Antibody Fv variants against a regulator of ribonuclease activity B domain

The target is a regulator of ribonuclease activity B domain-containing protein from Gammaproteobacteria.

Target sequence: MTFPNDETGQILAEMQDAGIDLSIIHPVVFFQLFEKKEQAQAMADYLAEHAPEMELVIHPDETPNVWDLDCTVKMLPCYDAIVAQEAQLEQLAAKYNGYNDGWGMEA

Starting Fv, numbered sequentially along each chain: VH: QVQLVQSGAEVKKPGASVKVSCKGSGYTFTDYVIHWVRQAPGQRLEWIGEIYPGNGNTKYNQKFKGRVTLTVDISASTAYMELSSLRSEDTAVYYCARLSPRYGLDIWGQGTLVTVSS VL: DVVMTQSPLSLPVTPGEPASISCRSSQSFGFIGRKHYFNWYLQKPGQSPQLLIYGVSNRFSGVPDRFSGSGSGTDFTLKISRVEAEDVGVYYCMQRREGTVTFGQGTKVEIK

All structures and binding effects here are computed, not measured.

1. The first variant applies heavy-chain Arg102Gln and light-chain Arg34Met/Lys35Ala/Arg96Leu to the starting template. Arg102 touches target Tyr99, Arg96 hydrogen-bonds to target Thr63, Arg34 pairs with target Asp61, Asp68 and Asp101, and Lys35 with target Glu7 and Glu86. Computed binding goes down sharply, and no reliable complex emerges. Removing four positive charges probably suits this acidic surface poorly.

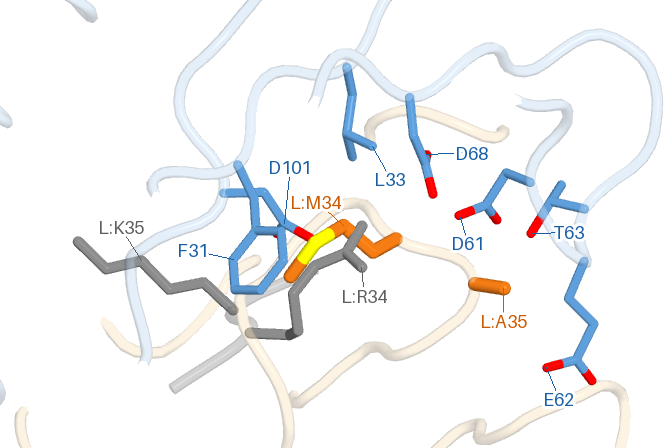
Light-chain Arg34Met/Lys35Ala overlaid on the template pose near target Asp61, Asp68 and Asp101, with old side chains gray, new ones orange and target residues blue. Only one of the repeated predictions is pictured each time, with dashes for its possible hydrogen bonds; the text follows the consensus of the predictions, so the two can differ.

2. Heavy-chain Arg102Pro alone replaces the CDR-H3 residue lying against target Tyr99. The change is predicted to be very harmful. The Fv cannot be placed with confidence, perhaps because proline shortens the side chain and constrains the loop.

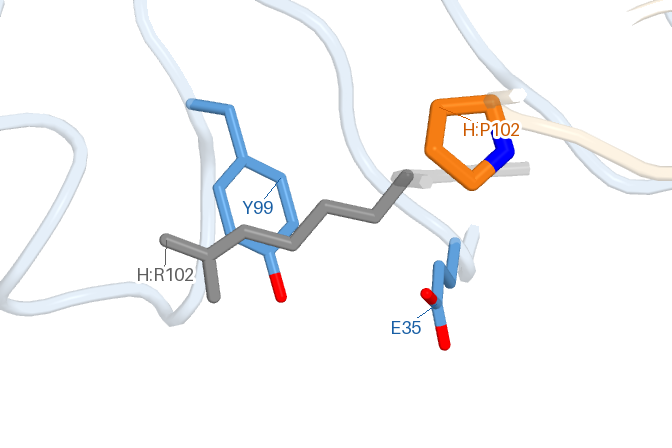
Heavy-chain Arg102Pro beside target Glu35 and Tyr99.

3. Light-chain Lys35Leu alters a CDR-L1 residue that forms salt bridges with target Glu7 and Glu86 and backbone hydrogen bonds with target Asp101. Predicted binding is improved, and this becomes the template. Leucine gives up the salt bridges but keeps the backbone bonds and the packing against target Asp101 and Gly102, suggesting that these matter more here than charge.

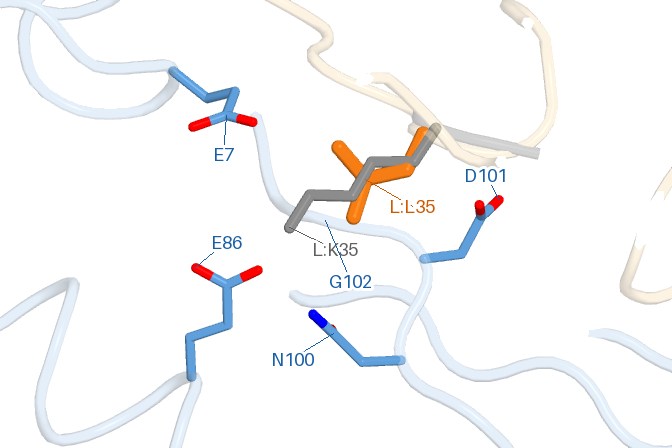
Light-chain Lys35Leu among target Glu7, Glu86, Asp101 and Gly102.

4. Heavy-chain Pro101Ala/Arg102Pro is combined with light-chain Arg96Ile. The heavy-chain pair contacts target Glu35, Val66 and Tyr99, while Arg96 bonds to target Thr63. The set is predicted to impair binding severely. Without a dependable structure, the loss cannot be traced to any one contact.

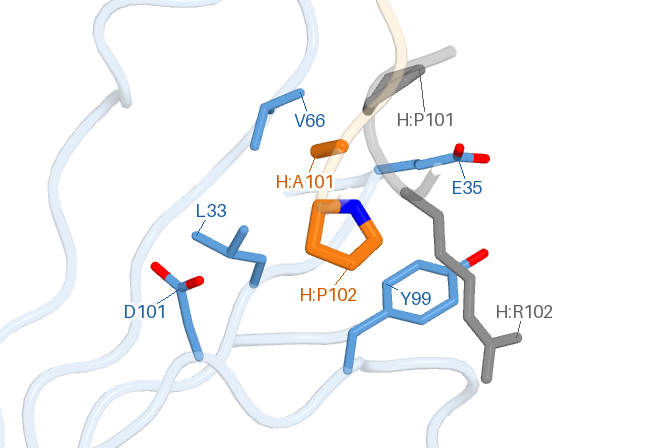
Heavy-chain Pro101Ala/Arg102Pro near target Glu35, Val66 and Tyr99.

5. Heavy-chain Arg102Pro again replaces the arginine on target Tyr99, now with light-chain Leu35 present. Computed binding goes down. Proline finds no lasting target contact, so the missing Tyr99 packing is a likely cause.

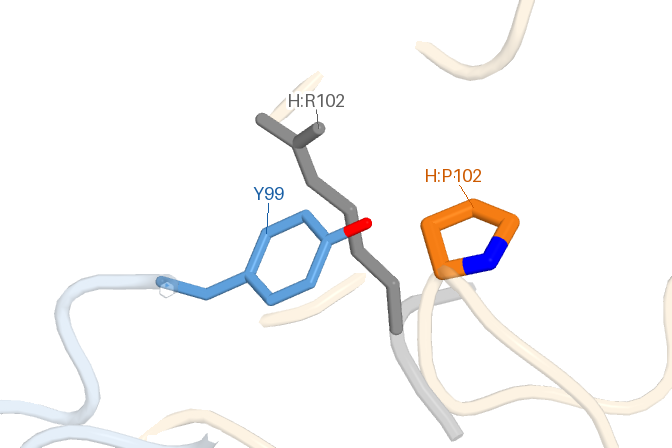
Heavy-chain Arg102Pro beside target Tyr99.

6. Light-chain Gly30Ala/Gly33Met/Arg34Ser/Leu35Asn rewrites much of CDR-L1. Gly30 has no stable contact, Gly33 and Leu35 bond to the backbone of target Trp103 and Asp101 respectively, and Arg34 engages the target aspartates. Predicted binding is greatly reduced. The binding mode is uncertain, though losing the arginine's salt bridges plausibly contributes.

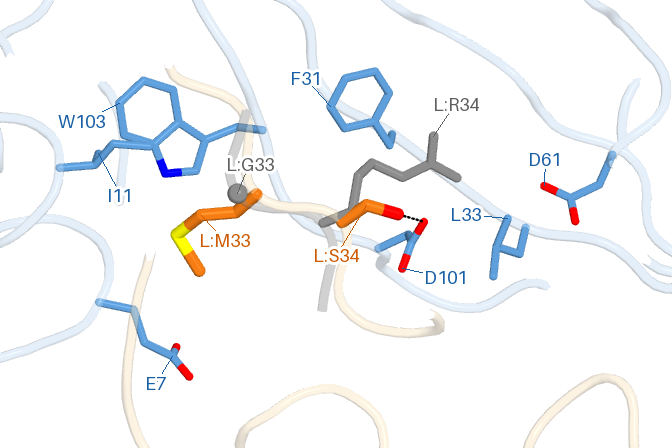
Light-chain Gly33Met/Arg34Ser near target Asp61, Asp101 and Trp103.

7. Heavy-chain Pro101Ala accompanies light-chain Ile32Ser/His36Arg. Pro101 rests on target Glu35 and Val66, Ile32 on target Phe31 and Gly104, and His36 bonds to target Asp101. The combination is predicted to be very harmful. Arg36 gains salt bridges to target Asp61, Asp68 and Asp101, but Ser32 only grazes the surface and Ala101 keeps just Val66. Lost packing may outweigh extra charge at aspartates that light-chain Arg34 already serves.

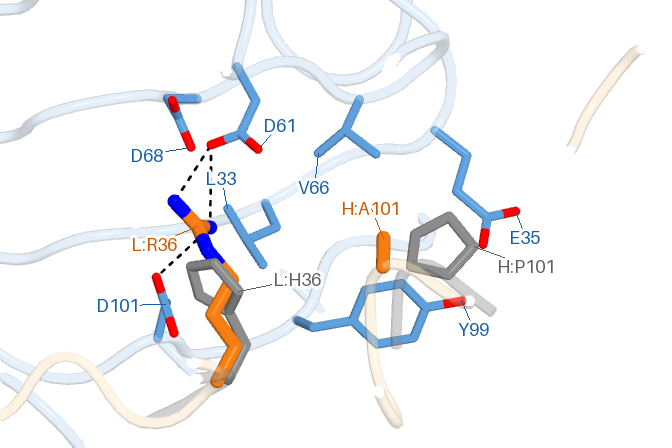
Light-chain His36Arg and heavy-chain Pro101Ala near target Asp61, Val66, Asp68 and Asp101.

8. Heavy-chain Arg102Trp and light-chain Gly33Leu/Val56Arg replace residues touching target Tyr99, Trp103 and Glu7, respectively. Computed binding falls steeply. Trp102 spreads onto target Leu33, Phe34, Glu35 and Val66, Leu at light-chain 33 meets target Glu7 and Ile11, and Arg56 pairs with that glutamate. Heavy-chain Pro101 loses target Glu35, but otherwise the contacts do not explain the drop.

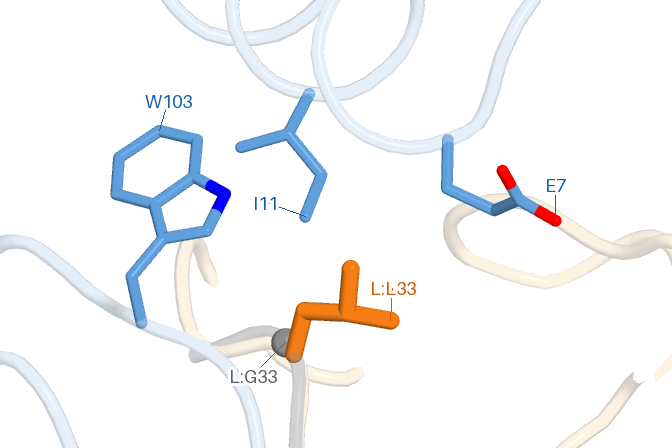
Light-chain Gly33Leu beside target Glu7, Ile11 and Trp103.

9. Heavy-chain Arg102Pro comes with light-chain Ile32Lys/Gly33Gln. Arg102 touches target Tyr99, Ile32 covers target Phe31 and Gly104, and Gly33 bonds to the target Trp103 backbone. Together the changes are predicted to improve binding, and all three enter the template. Lys32 lies along target Val29, Gly104 and Met105 and forms a salt bridge with target Glu106. Pro102 now contacts target Leu33 and Tyr99, Gln33 makes only glancing contact, and light-chain Arg34 trades target Asp61 for His59 and Asp70. Since Arg102Pro alone is unfavorable, the gain probably depends on the light-chain pair.

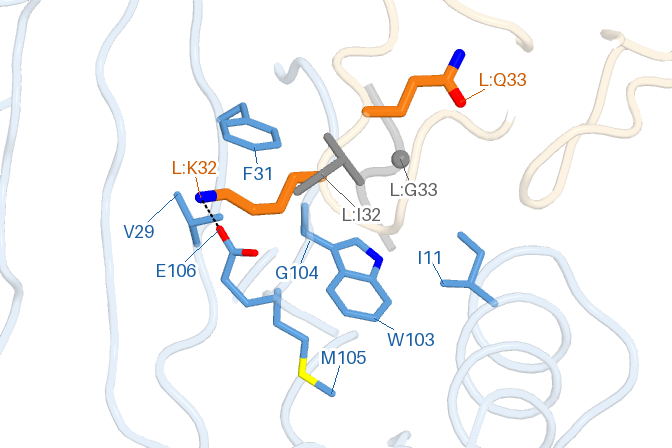
Light-chain Ile32Lys/Gly33Gln near target Val29, Phe31, Trp103 and Glu106.

10. Light-chain Gln33Gly reverts a residue that only brushes target Phe31, Asp101 and Trp103. Predicted binding is greatly reduced. Glycine also makes little contact, while light-chain Lys32 loses target Val29 and light-chain Arg34 returns from target His59 and Asp70 to Asp61 and Asp101. Glutamine therefore matters in this template, possibly by shaping the loop.

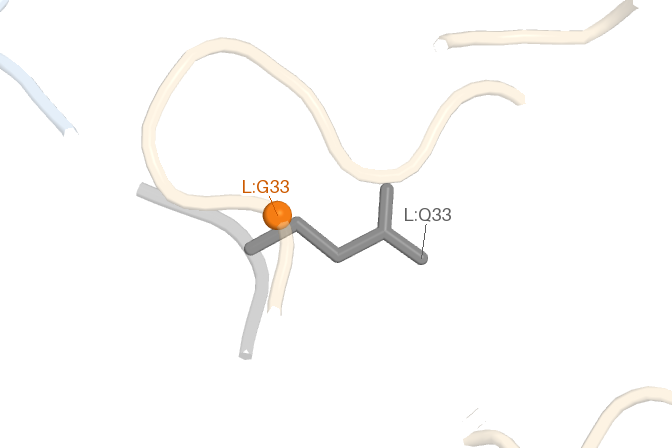
Light-chain Gln33Gly, with no target residue near enough to draw.

11. Heavy-chain Pro102Arg joins light-chain Lys32His/Tyr37Arg. Pro102 sits on target Leu33 and Tyr99, Lys32 pairs with target Glu106, and Tyr37 bonds to target Asp61. The variant is predicted to impair binding. Arg102 adds a backbone hydrogen bond to Tyr99 and Arg37 bridges to target Asp61 and Glu62, but His32 lacks the Glu106 salt bridge, which may be the greater loss.

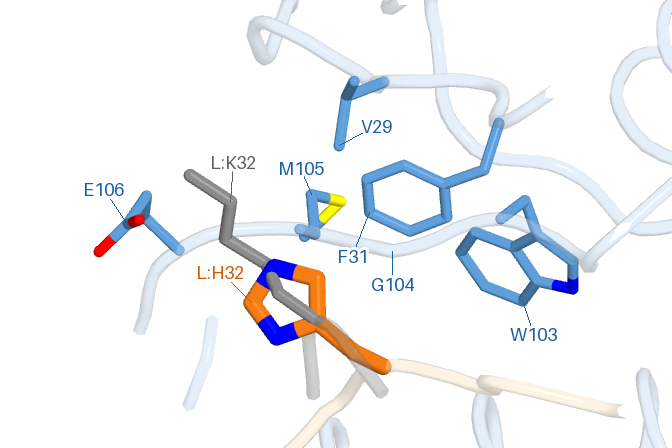
Light-chain Lys32His beside target Phe31, Gly104, Met105 and Glu106.

12. Heavy-chain Tyr52His is paired with light-chain Phe31Arg/Leu35Tyr. Tyr52 touches target Pro64, Leu35 lies on target Asp101 and Gly102, and light-chain Phe31 nestles among target Glu14, Met15, Ala18, Ile20 and Ala107. Computed binding goes down sharply, leaving no trustworthy placement. A charge in that largely nonpolar pocket is one plausible cause.

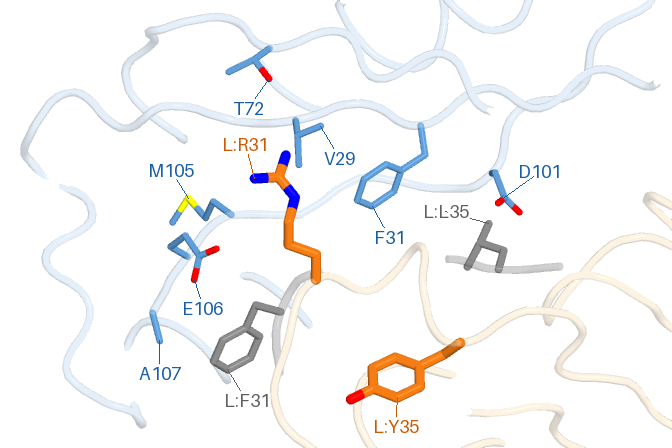
Light-chain Phe31Arg/Leu35Tyr overlaid on the template pose near target Asp101, Met105 and Ala107.

13. This variant carries heavy-chain Val33Phe/Pro101Glu and light-chain Arg34Lys/Tyr37Ser. The heavy-chain residues touch target Pro64 and Val66, Arg34 engages target His59, Asp68 and Asp70, and Tyr37 bonds to target Asp61. The changes are predicted to be very harmful. Glu101 lands near the like-charged Asp61, Lys34 bridges only to Asp68, and Ser37 has no persistent contact. Repulsion and lost polar bonds probably add up.

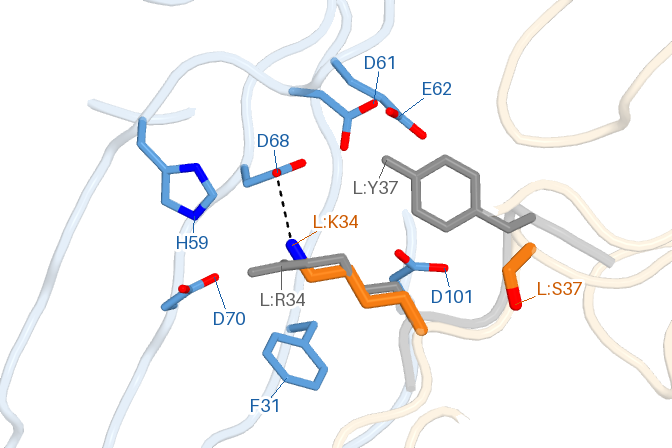
Light-chain Arg34Lys/Tyr37Ser near target His59, Asp61, Asp68 and Asp70.

14. Heavy-chain Tyr52Phe/Pro102Arg comes with light-chain Val56Ile/Asn58Lys. Tyr52 touches target Pro64, and Pro102 target Leu33 and Tyr99; in CDR-L2, Val56 skims target Glu7 and Asn58 has no regular partner. Computed binding goes up, and the template takes all four changes. Phe52 keeps Pro64, Arg102 packs against and hydrogen-bonds to Tyr99, Ile56 settles onto Glu7, and Lys58 just reaches target Glu90. Heavy-chain Pro101 also gains target Glu35 and Thr63. Closer packing may explain the gain, but no change is isolated.

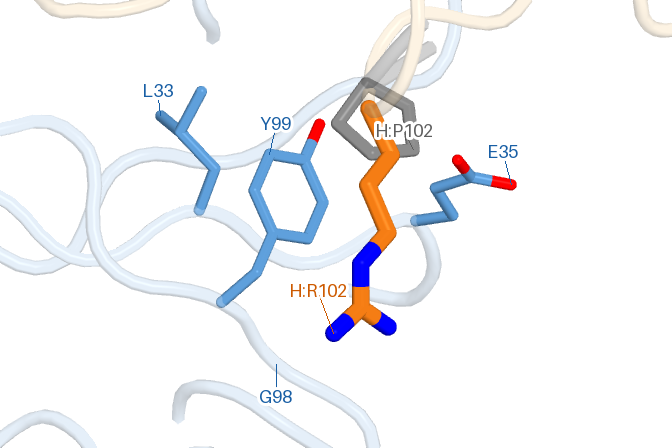
Heavy-chain Pro102Arg near target Leu33, Glu35 and Tyr99.

15. Light-chain Lys32Phe/Arg34Trp/His36Asn changes the lysine on target Glu106, the arginine on target Asp61, Asp68 and Asp101, and the histidine on Asp101. Predicted binding is much reduced. Both aromatics touch target Phe31 and Asn36 still bonds to Asp101, so the missing salt bridges are the likeliest reason.

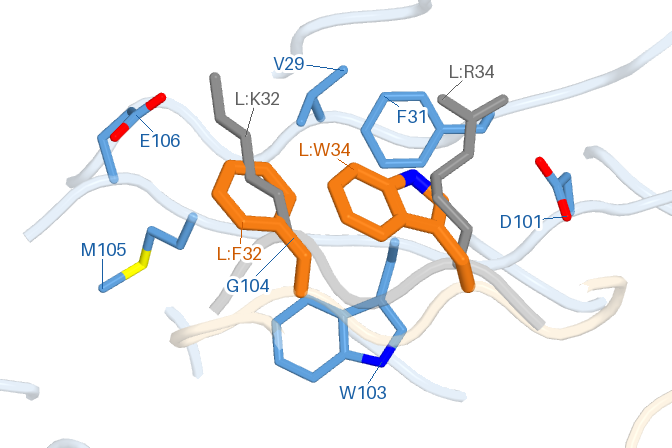
Light-chain Lys32Phe/Arg34Trp near target Phe31, Asp101 and Glu106.

16. Heavy-chain Phe52Tyr/Pro101Leu is combined with light-chain Ile56Thr/Glu98Asp. The heavy-chain pair covers target Glu35, Thr63, Pro64 and Val66, Ile56 touches target Glu7, and the Glu98 backbone bonds to target Glu62. The set is predicted to impair binding strongly. Tyr52 and Leu101 add contacts, but Thr56 hardly reaches Glu7, Asp98 puts its charge near Glu62, and heavy-chain Arg102 loses its hydrogen bond to target Tyr99. Any of these last three could contribute.

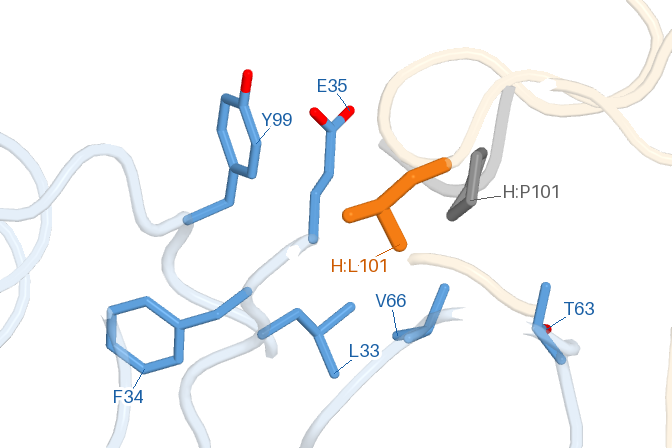
Heavy-chain Pro101Leu among target Leu33, Glu35, Val66 and Tyr99.

17. Heavy-chain Phe52Trp/Pro101Leu accompanies light-chain Leu35His/His36Thr. The heavy-chain residues rest on target Glu35, Thr63, Pro64 and Val66, and both light-chain residues hydrogen-bond to target Asp101. Computed binding drops a long way. No convincing complex forms, so crowding or disturbed bonding at Asp101 remains conjecture.

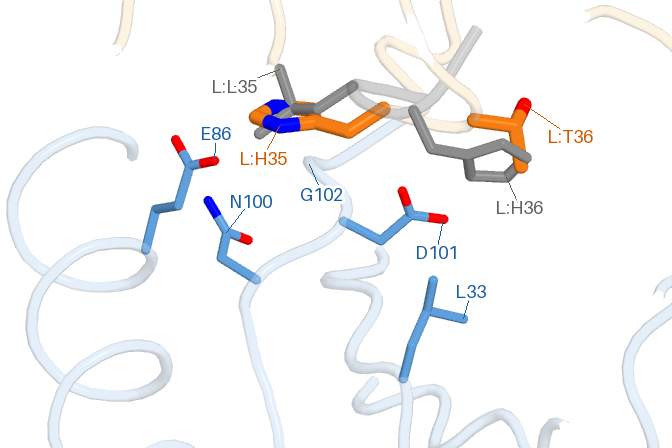
Light-chain Leu35His/His36Thr beside target Asn100, Asp101 and Gly102.

The best design is variant 14, with predicted binding much improved over the start. It carries heavy-chain Tyr52Phe and light-chain Ile32Lys/Gly33Gln/Lys35Leu/Val56Ile/Asn58Lys.

Final sequence: VH: QVQLVQSGAEVKKPGASVKVSCKGSGYTFTDYVIHWVRQAPGQRLEWIGEIFPGNGNTKYNQKFKGRVTLTVDISASTAYMELSSLRSEDTAVYYCARLSPRYGLDIWGQGTLVTVSS VL: DVVMTQSPLSLPVTPGEPASISCRSSQSFGFKQRLHYFNWYLQKPGQSPQLLIYGISKRFSGVPDRFSGSGSGTDFTLKISRVEAEDVGVYYCMQRREGTVTFGQGTKVEIK

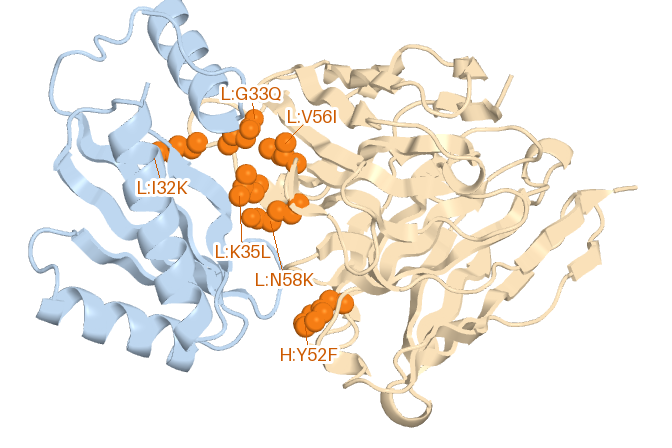
The final complex, with the target pale blue, the binder pale orange and side chains that differ from the start as orange spheres.

The predictions favor an interface carried by light-chain CDR-L1: Phe31 in the nonpolar pocket, Lys32 reaching target Glu106, and Arg34 among the target aspartates. In the same loop they favor Gln33 over glycine and Leu35 over lysine, both supported by single changes, and retain His36 bonded to target Asp101. On the heavy chain they favor Arg102 against target Tyr99. With less certainty, since the changes come in groups, they also favor heavy-chain Pro101 on target Val66, heavy-chain Phe52 on target Pro64 and light-chain Ile56 on target Glu7. They disfavor variants that remove the positive charge from light-chain 32 or 34, put one at light-chain 31, or bring acidic side chains close to target Asp61 and Glu62. Extra bulk or additional salt bridges do not by themselves ensure better predicted binding.